# Side-chain swaps in a minibinder against a plant DNA-directed RNA polymerase

Target, from a Mesangiospermae DNA-directed RNA polymerase (possibly a single domain): MSLESRKKKPFGPRLNFSAEEAVQHQLDALKYNDQPRQDYGIEVMYRFAGFDPFERSTYFGPFFDLGQFERFRRIFHHSTYRVLLGHKERKMLSSLFVEENRFKQRVWIRGSRPEEEEIFQFTMVQRVGGSWDGYWLTESLLHDGDAFAGGLAY

Starting binder, 68 residues: GPSHTDATVRKAMADYLLISAEEAKTVSYEFIAAKDGYELYFVEIDGDIYAFFVNKKGKIVLAFEKPQ

The two are predicted to dock like this:
Amino acid sequence: MSLESRKKKPFGPRLNFSAEEAVQHQLDALKYNDQPRQDYGIEVMYRFAGFDPFERSTYFGPFFDLGQFERFRRIFHHSTYRVLLGHKERKMLSSLFVEENRFKQRVWIRGSRPEEEEIFQFTMVQRVGGSWDGYWLTESLLHDGDAFAGGLAY
Amino acid sequence: GPSHTDATVRKAMADYLLISAEEAKTVSYEFIAAKDGYELYFVEIDGDIYAFFVNKKGKIVLAFEKPQ
Repeated sequence: MSLESRKKKPFGPRLNFSAEEAVQHQLDALKYNDQPRQDYGIEVMYRFAGFDPFERSTYFGPFFDLGQFERFRRIFHHSTYRVLLGHKERKMLSSLFVEENRFKQRVWIRGSRPEEEEIFQFTMVQRVGGSWDGYWLTESLLHDGDAFAGGLAY
Repeated sequence: GPSHTDATVRKAMADYLLISAEEAKTVSYEFIAAKDGYELYFVEIDGDIYAFFVNKKGKIVLAFEKPQ
């Protein structure tokens, strides 16, 4: 069995990704959310959210909470964020480096049905210090609509 | 300590990583912690370190690759 048969290893942030590449990789994963397994894209989104299971305080402290991932998954399946899962088309809209280490990208999404169109905004932050030093991670993905409850903020 | 057998953990890895049972036999892993019915394992594959969360049924429900 060659190493290439292991291409299903957990995909996530890479040190050499730009902010723009990190956004595109997350959107690609959401577009193909059922490959190689159901909710693959949601797992990728969660890995970009900056949860760090390798720090001891994460898994022994009061913030160790796998229920957070289950809530995260429920949002994607039971809200307007569902449009991202298996989306048919997308268009990268305006973007801006608000700071050297903070990038905002709006994206238009067409879901699986023609009338399903929504706009979202990624906020990417380049981490300083810790295990993720230098990595672009997702601080938030916010729905740009009439939803008062707000979006996914990490 | 861990509530899952070695065989259960290796099968969970094989299913999740889409590798053979034979490949899973060579994987080095360590039980790290348990909380609220979940168990955290650190796993080394080809020099890369992963964190795997295993549920009560012995299935991996979430995984991370350790950053450089």

The site centred on hydrophobic target residues: Tyr46, Phe51, Pro53, Phe54, Tyr59, Phe64 and Leu66. The binder laid its sheet across them, while its first helix met target Arg37, Glu43 and Arg47, and its tail reached target Trp132 and Tyr135. All structures and binding outcomes here were computed, and none was measured experimentally.

Each step modified the current lead, the best design up to that point, and was compared with it.

## Step 1: p.Phe53Val, p.Phe64Leu and p.Lys66Met

Together, p.Phe53Val, p.Phe64Leu and p.Lys66Met were predicted to be deleterious. Both shortened strand residues lost target Phe51, with binder Val53 also losing target Pro53 and binder Leu64 losing target Arg47. Binder Met66 stayed against target Phe54, but the overall pose moved. The smaller side chains probably covered the hydrophobic patch less well, although no swap was isolated.

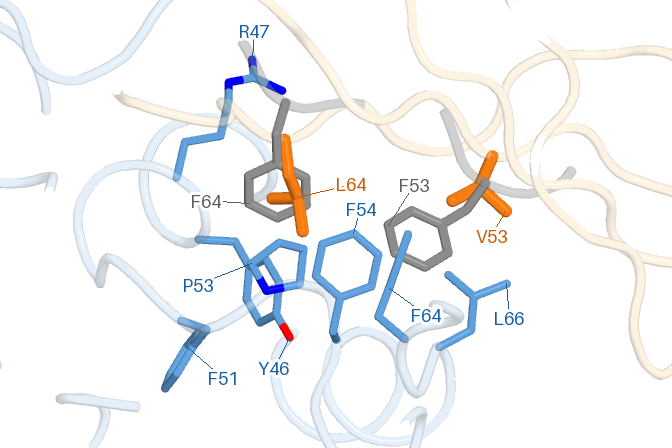
Binder swaps p.Phe64Leu and p.Phe53Val, with old side chains gray, new ones orange, and target residues including Tyr46, Phe51 and Pro53 blue. These views use one predicted model apiece and draw its polar contacts as dashes; a bond that most other predictions lack is treated as absent in the text.

## Step 2: p.Val43Thr

The predicted effect of p.Val43Thr was negative. Neither side chain at this second-strand position held a steady target contact, though binder Leu18 lost target Pro36. The contacts offered no direct explanation.

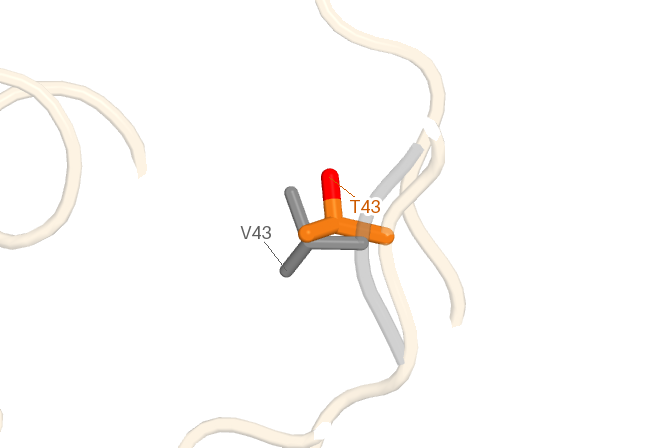
Binder swap p.Val43Thr, with no target residue near enough to draw.

## Step 3: p.Phe53Arg

With p.Phe53Arg, the binder was predicted to bind far more weakly. The third-strand phenylalanine had rested against target Phe51, Pro53, Phe64 and Leu66, and the variant could not be placed reliably. Burying a charge among those nonpolar groups was probably costly.

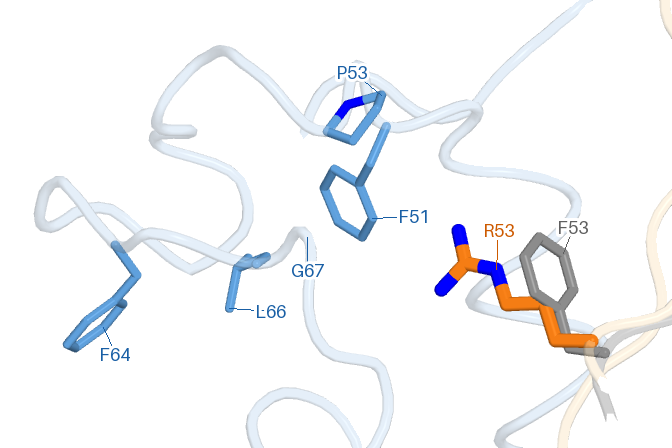
Binder swap p.Phe53Arg beside target Phe51, Pro53, Phe64 and Leu66.

## Step 4: p.Phe42Leu

The swap p.Phe42Leu was predicted to be deleterious. From the second strand, leucine still reached target Phe54, as phenylalanine had. A flat ring may have fitted that aromatic partner better than a branched chain.

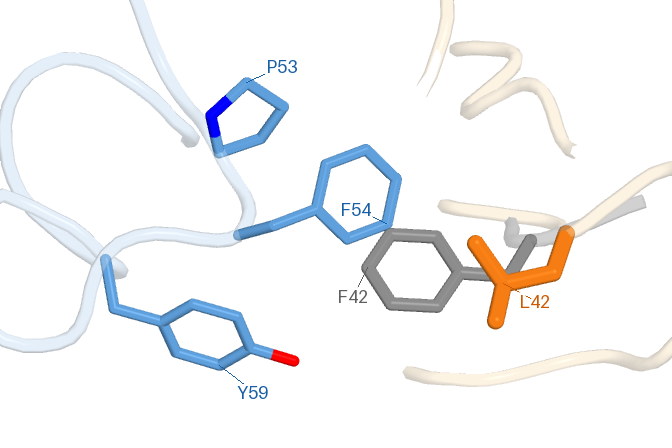
Binder swap p.Phe42Leu beside target Pro53, Phe54 and Tyr59.

## Step 5: p.Tyr16Gln

For p.Tyr16Gln, the predicted effect was strongly negative. In the binder's first helix, Tyr16 had hydrogen-bonded to target Glu43 and Arg47, and met target Arg37 through packing and a backbone hydrogen bond. The variant's placement was uncertain. Glutamine can form hydrogen bonds, but presumably lacked the necessary reach and ring surface.

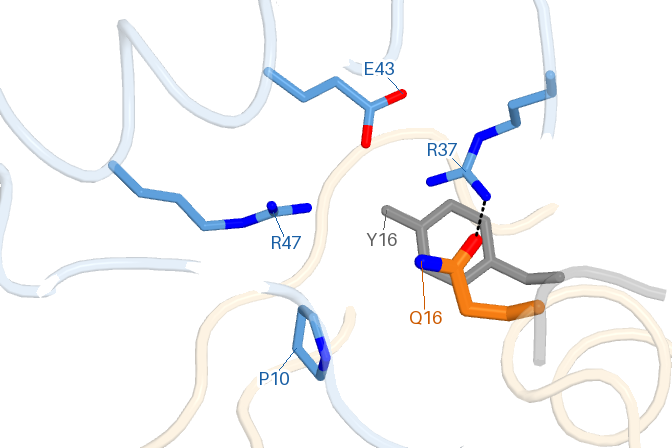
Binder swap p.Tyr16Gln beside target Arg37, Glu43 and Arg47.

## Step 6: p.Phe42Val and p.Leu62Ala

A variant carrying p.Phe42Val and p.Leu62Ala was predicted to bind more weakly. Binder Phe42 had touched target Phe54, while binder Leu62, on the fourth strand, had lain against target Tyr46, Leu66 and Phe69. No dependable arrangement emerged, and the loss of hydrophobic bulk at either position could have contributed.

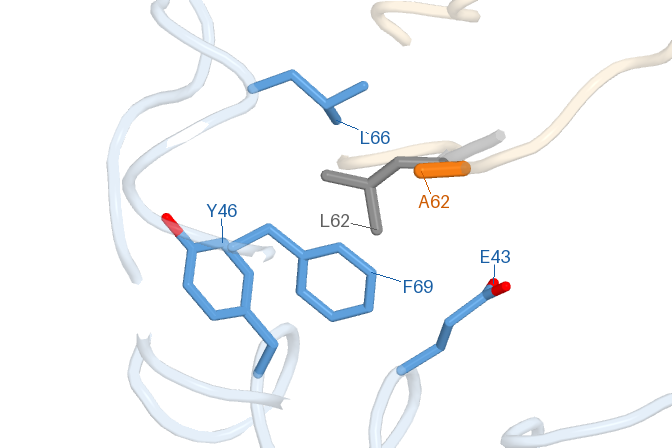
Binder swap p.Leu62Ala beside target Tyr46, Leu66 and Phe69.

## Step 7: p.Tyr16Asp

Introducing p.Tyr16Asp was predicted to be strongly deleterious. The binding geometry was left unresolved. Although target Arg37 and Arg47 might attract an acid, aspartate was probably too short to replace tyrosine's contacts, and target Glu43 could have repelled it.

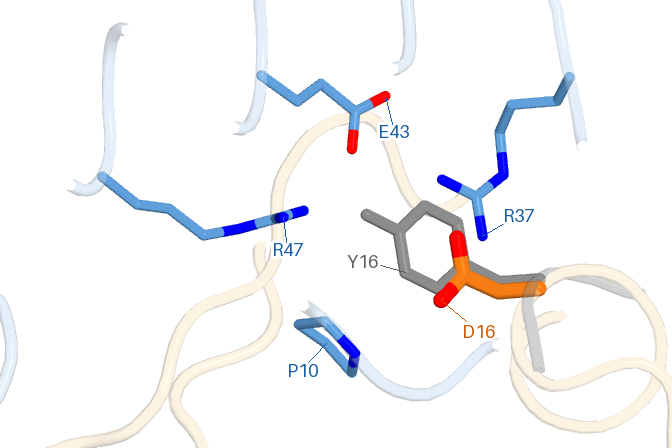
Binder swap p.Tyr16Asp, overlaid on the earlier design's pose, beside target Arg37, Glu43 and Arg47.

## Step 8: p.Lys66Glu

The swap p.Lys66Glu was predicted to be beneficial and entered the current lead. This tail position lay against target Phe54 before and after, with no new salt bridge. Elsewhere, binder Leu62 gained target Glu43 and binder Glu65 gained target Phe11, while packing on target Lys9 and Pro10 disappeared. These scattered changes did not clearly explain the improvement.

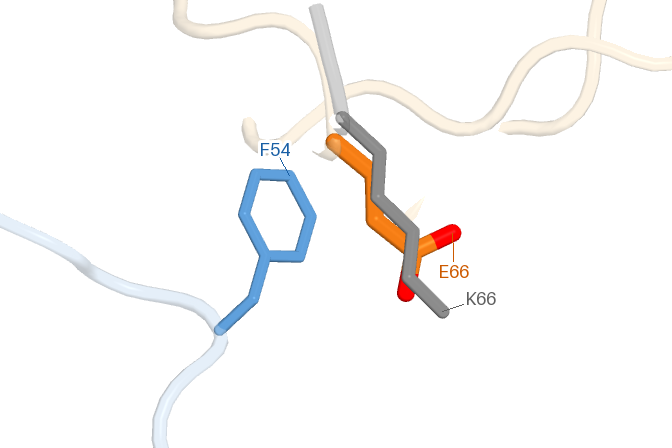
Binder swap p.Lys66Glu beside target Phe54.

## Step 9: p.Tyr38Leu and p.Phe42Tyr

Combining p.Tyr38Leu and p.Phe42Tyr had a strongly negative predicted effect. On the second strand, binder Tyr38 had covered target Leu66, and binder Phe42 had met target Phe54 and Tyr59. The new complex could not be modelled with confidence. Losing one ring, or crowding a hydroxyl in beside the other, may have been responsible.

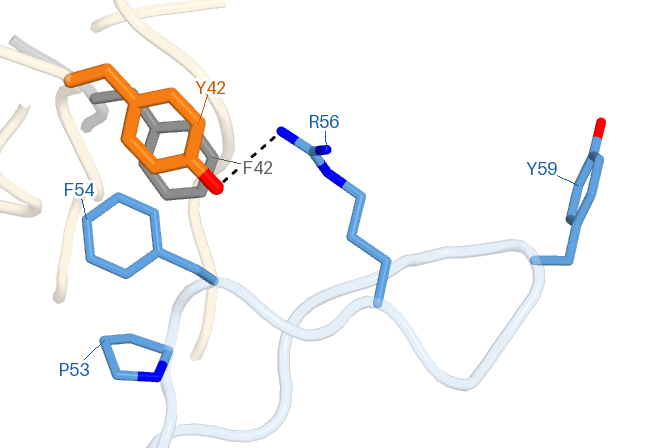
Binder swap p.Phe42Tyr beside target Pro53, Phe54, Arg56 and Tyr59.

## Step 10: p.Ala33Gly, p.Phe42His and p.Glu66Lys

With p.Ala33Gly, p.Phe42His and p.Glu66Lys, the design was predicted to bind much more weakly. Binder position 33 had no stable contact in either form, and position 66 stayed on target Phe54. Binder His42 also kept that partner and added a hydrogen bond to the backbone of target Pro53. Its more polar ring may have suited the patch poorly, but the swaps were not separated.

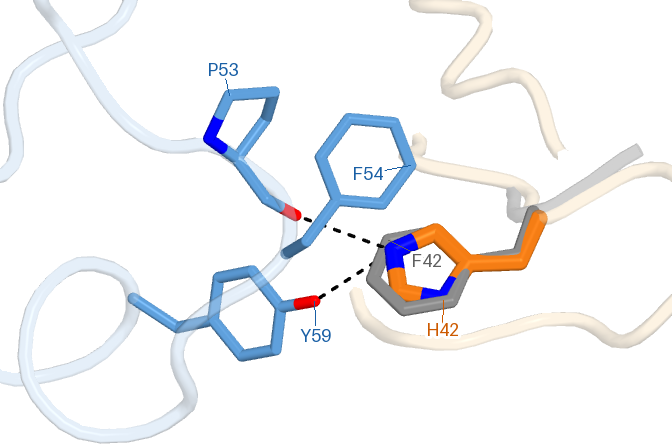
Binder swap p.Phe42His beside target Pro53, Phe54 and Tyr59.

## Step 11: p.Ile19Val and p.Phe64Asp

The pair p.Ile19Val and p.Phe64Asp was predicted to be highly deleterious. Binder Ile19 had only grazed target Met1, whereas binder Phe64 had nestled among target Tyr46, Arg47, Phe51 and Pro53. No trustworthy pose resulted. Replacing that central ring with a small acid seemed the likelier cause.

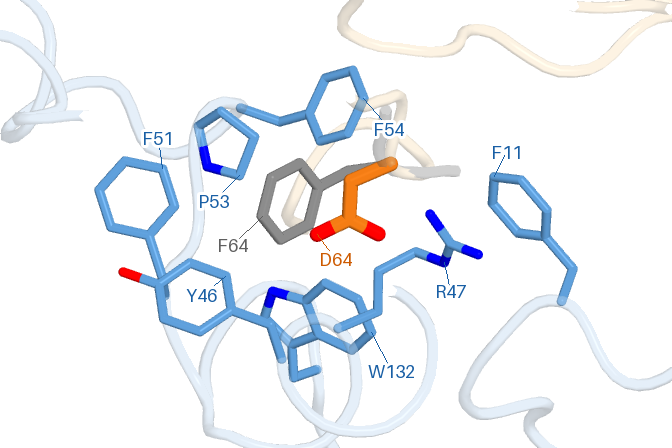
Binder swap p.Phe64Asp, overlaid on the earlier design's pose, beside target Tyr46, Arg47, Phe51 and Pro53.

## Step 12: p.Phe53Met and p.Pro67Leu

The predicted effect of p.Phe53Met with p.Pro67Leu was strongly negative. Binder Phe53 had contacted target Pro53, Phe64 and Leu66, and binder Pro67 had sat against target Ser131, Trp132 and Tyr135. The variant's position was uncertain. Both replacements were hydrophobic, suggesting that shape or rigidity mattered at one or both sites.

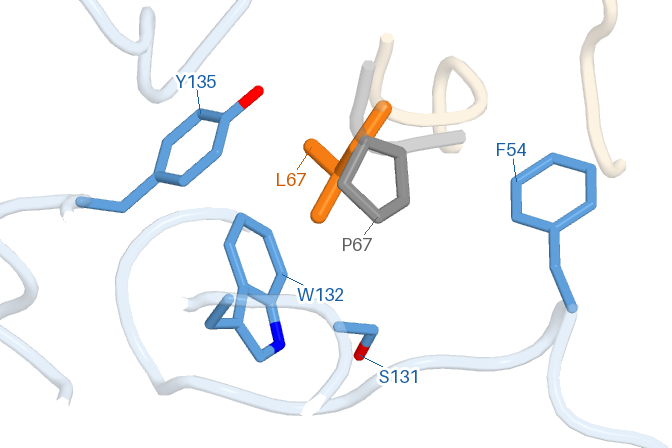
Binder swap p.Pro67Leu beside target Phe54, Ser131, Trp132 and Tyr135.

## Step 13: p.Leu17Lys and p.Ile49Thr

The design with p.Leu17Lys and p.Ile49Thr was predicted to bind more tightly and became the current lead. In a binder loop, Leu17 had brushed target Met1 and Arg37, whereas Lys17 settled against target Pro36. Binder Leu18 moved from target Pro36 to Phe11, and binder Tyr16 gained a hydrogen bond to target Arg37. Binder position 49 only skimmed target Phe54 in either form. A better-seated loop was plausible, though either swap could have helped.

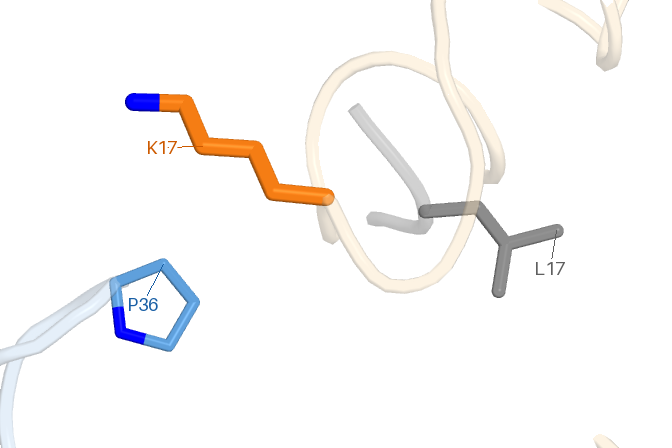
Binder swap p.Leu17Lys beside target Pro36.

## Step 14: p.Ile19Asp

The swap p.Ile19Asp had a negative predicted effect. Both loop residues made only glancing contact with target Arg6, so the acid gained no salt bridge. Binder Phe53 gained target Phe51, but binder Lys17 lost target Pro36, perhaps reflecting a disturbed loop.

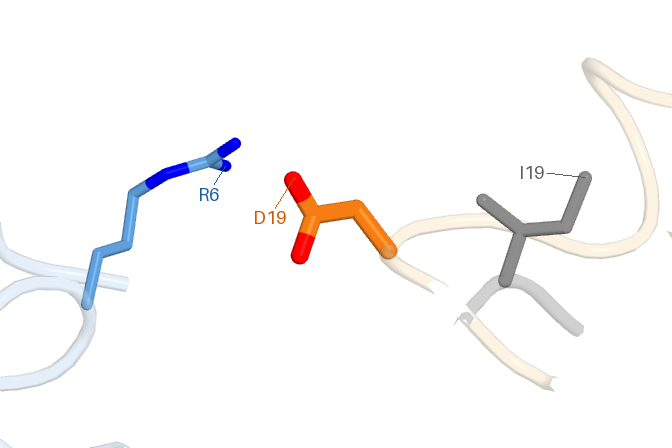
Binder swap p.Ile19Asp beside target Arg6.

## Step 15: p.Ala33Gly, p.Val61Lys and p.Glu66Lys

Together, p.Ala33Gly, p.Val61Lys and p.Glu66Lys were predicted to be beneficial and were carried forward. Binder Gly33 loosened the first strand's contact with target Phe60, while nearby binder Lys35 gained hydrogen bonds to the target backbone at Gly61 and Phe64. On the fourth strand, binder Val61 had lightly touched target Glu43, Leu66 and Phe69; Lys61 grazed target Glu43, Phe69 and Glu70, where its charge may have been welcome. Binder Lys66 remained on target Phe54.

No single swap could be credited. However, p.Ala33Gly and p.Glu66Lys also appeared in step 10, which cast further suspicion on p.Phe42His there, albeit in a different background.

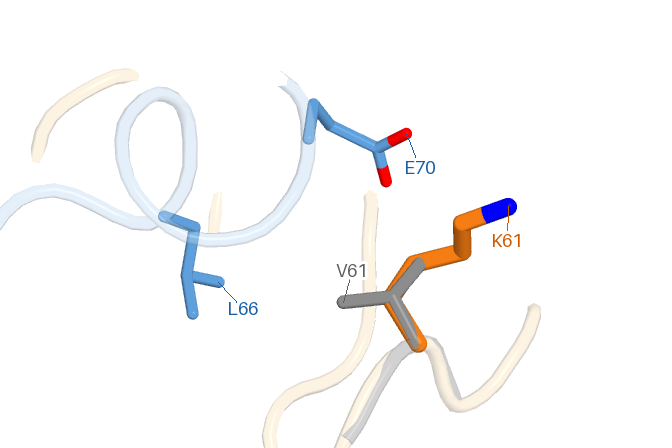
Binder swap p.Val61Lys beside target Leu66 and Glu70.

## Step 16: p.Asp15Glu and p.Lys17Ile

After p.Asp15Glu and p.Lys17Ile, the binder was predicted to bind more weakly. Its helical position 15 had no lasting target contact either way. Binder position 17 traded target Pro36 for Leu3, and binder Leu18 left target Arg6 and Phe11 for Pro36. This loop rearrangement may have accounted for the decline.

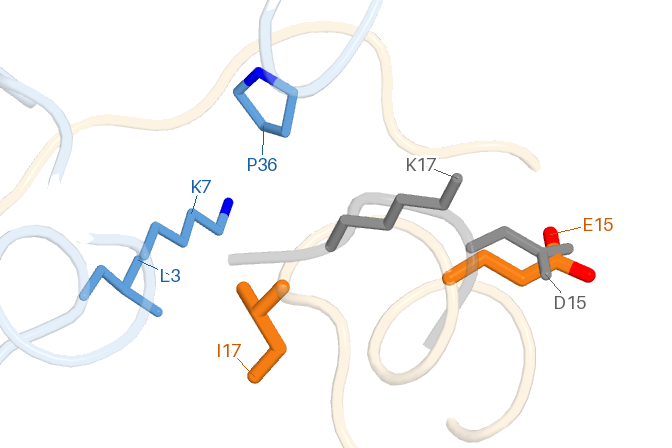
Binder swaps p.Lys17Ile and p.Asp15Glu with target Leu3, Lys7 and Pro36.

## Step 17: p.Lys17Leu

The reversion p.Lys17Leu was predicted to be strongly deleterious. Leucine gave up packing against target Pro36 and merely brushed target Lys8, Lys9 and Pro10. The binder shifted, its Leu18 lost target Arg6 and Phe11, and its Asp36 approached the like-charged target Asp65. A new salt bridge from binder Asp48 to target Lys9 evidently did not compensate. This isolated swap supported a role for binder Lys17, possibly in positioning the loop.

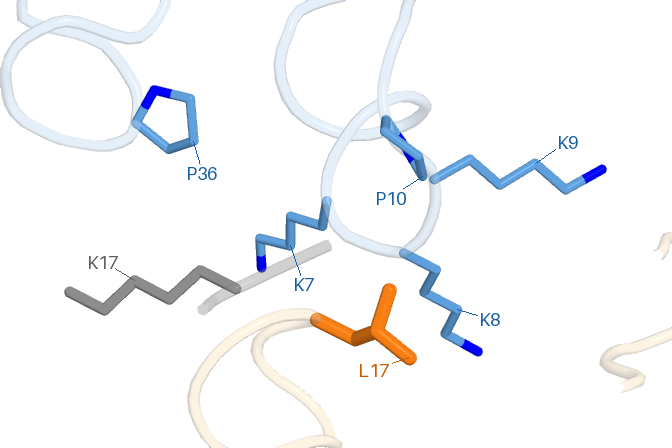
Binder swap p.Lys17Leu with target Lys8, Lys9, Pro10 and Pro36.

## The resulting design: p.Leu17Lys, p.Ala33Gly, p.Ile49Thr and p.Val61Lys

The step 15 design was best overall, with position 66 back to its original lysine. It had a confidently modelled interface and was predicted to bind far more tightly than the starting binder.

Final sequence: GPSHTDATVRKAMADYKLISAEEAKTVSYEFIGAKDGYELYFVEIDGDTYAFFVNKKGKIKLAFEKPQ

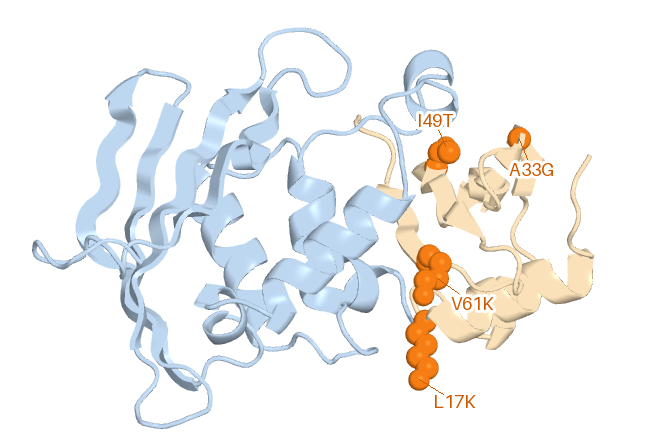
The final complex, with the target pale blue, the binder pale orange and side chains differing from the start shown as orange spheres.

## What this target wants from a binder

The predictions favored a sheet presenting phenylalanines: binder Phe42 on target Phe54, binder Phe53 on target Pro53, Phe64 and Leu66, and binder Phe64 on target Tyr46, Arg47, Phe51 and Pro53. Binder Tyr38, Leu62 and Pro67 extended this surface, although they, like binder Phe64, were changed only in combinations.

At the polar edge, the predictions favored tyrosine at binder position 16, packing and hydrogen-bonding with target Arg37 and Glu43, and lysine at position 17, against target Pro36. Binder Gly33, Thr49 and Lys61 had support only within groups of swaps, and position 66 accommodated either charge.

The predictions argued against smaller, more polar or charged replacements for the central rings, shorter polar residues at binder position 16, branched hydrophobic residues at 17, and aspartate placed at 16 or 19 merely because a target arginine lay nearby.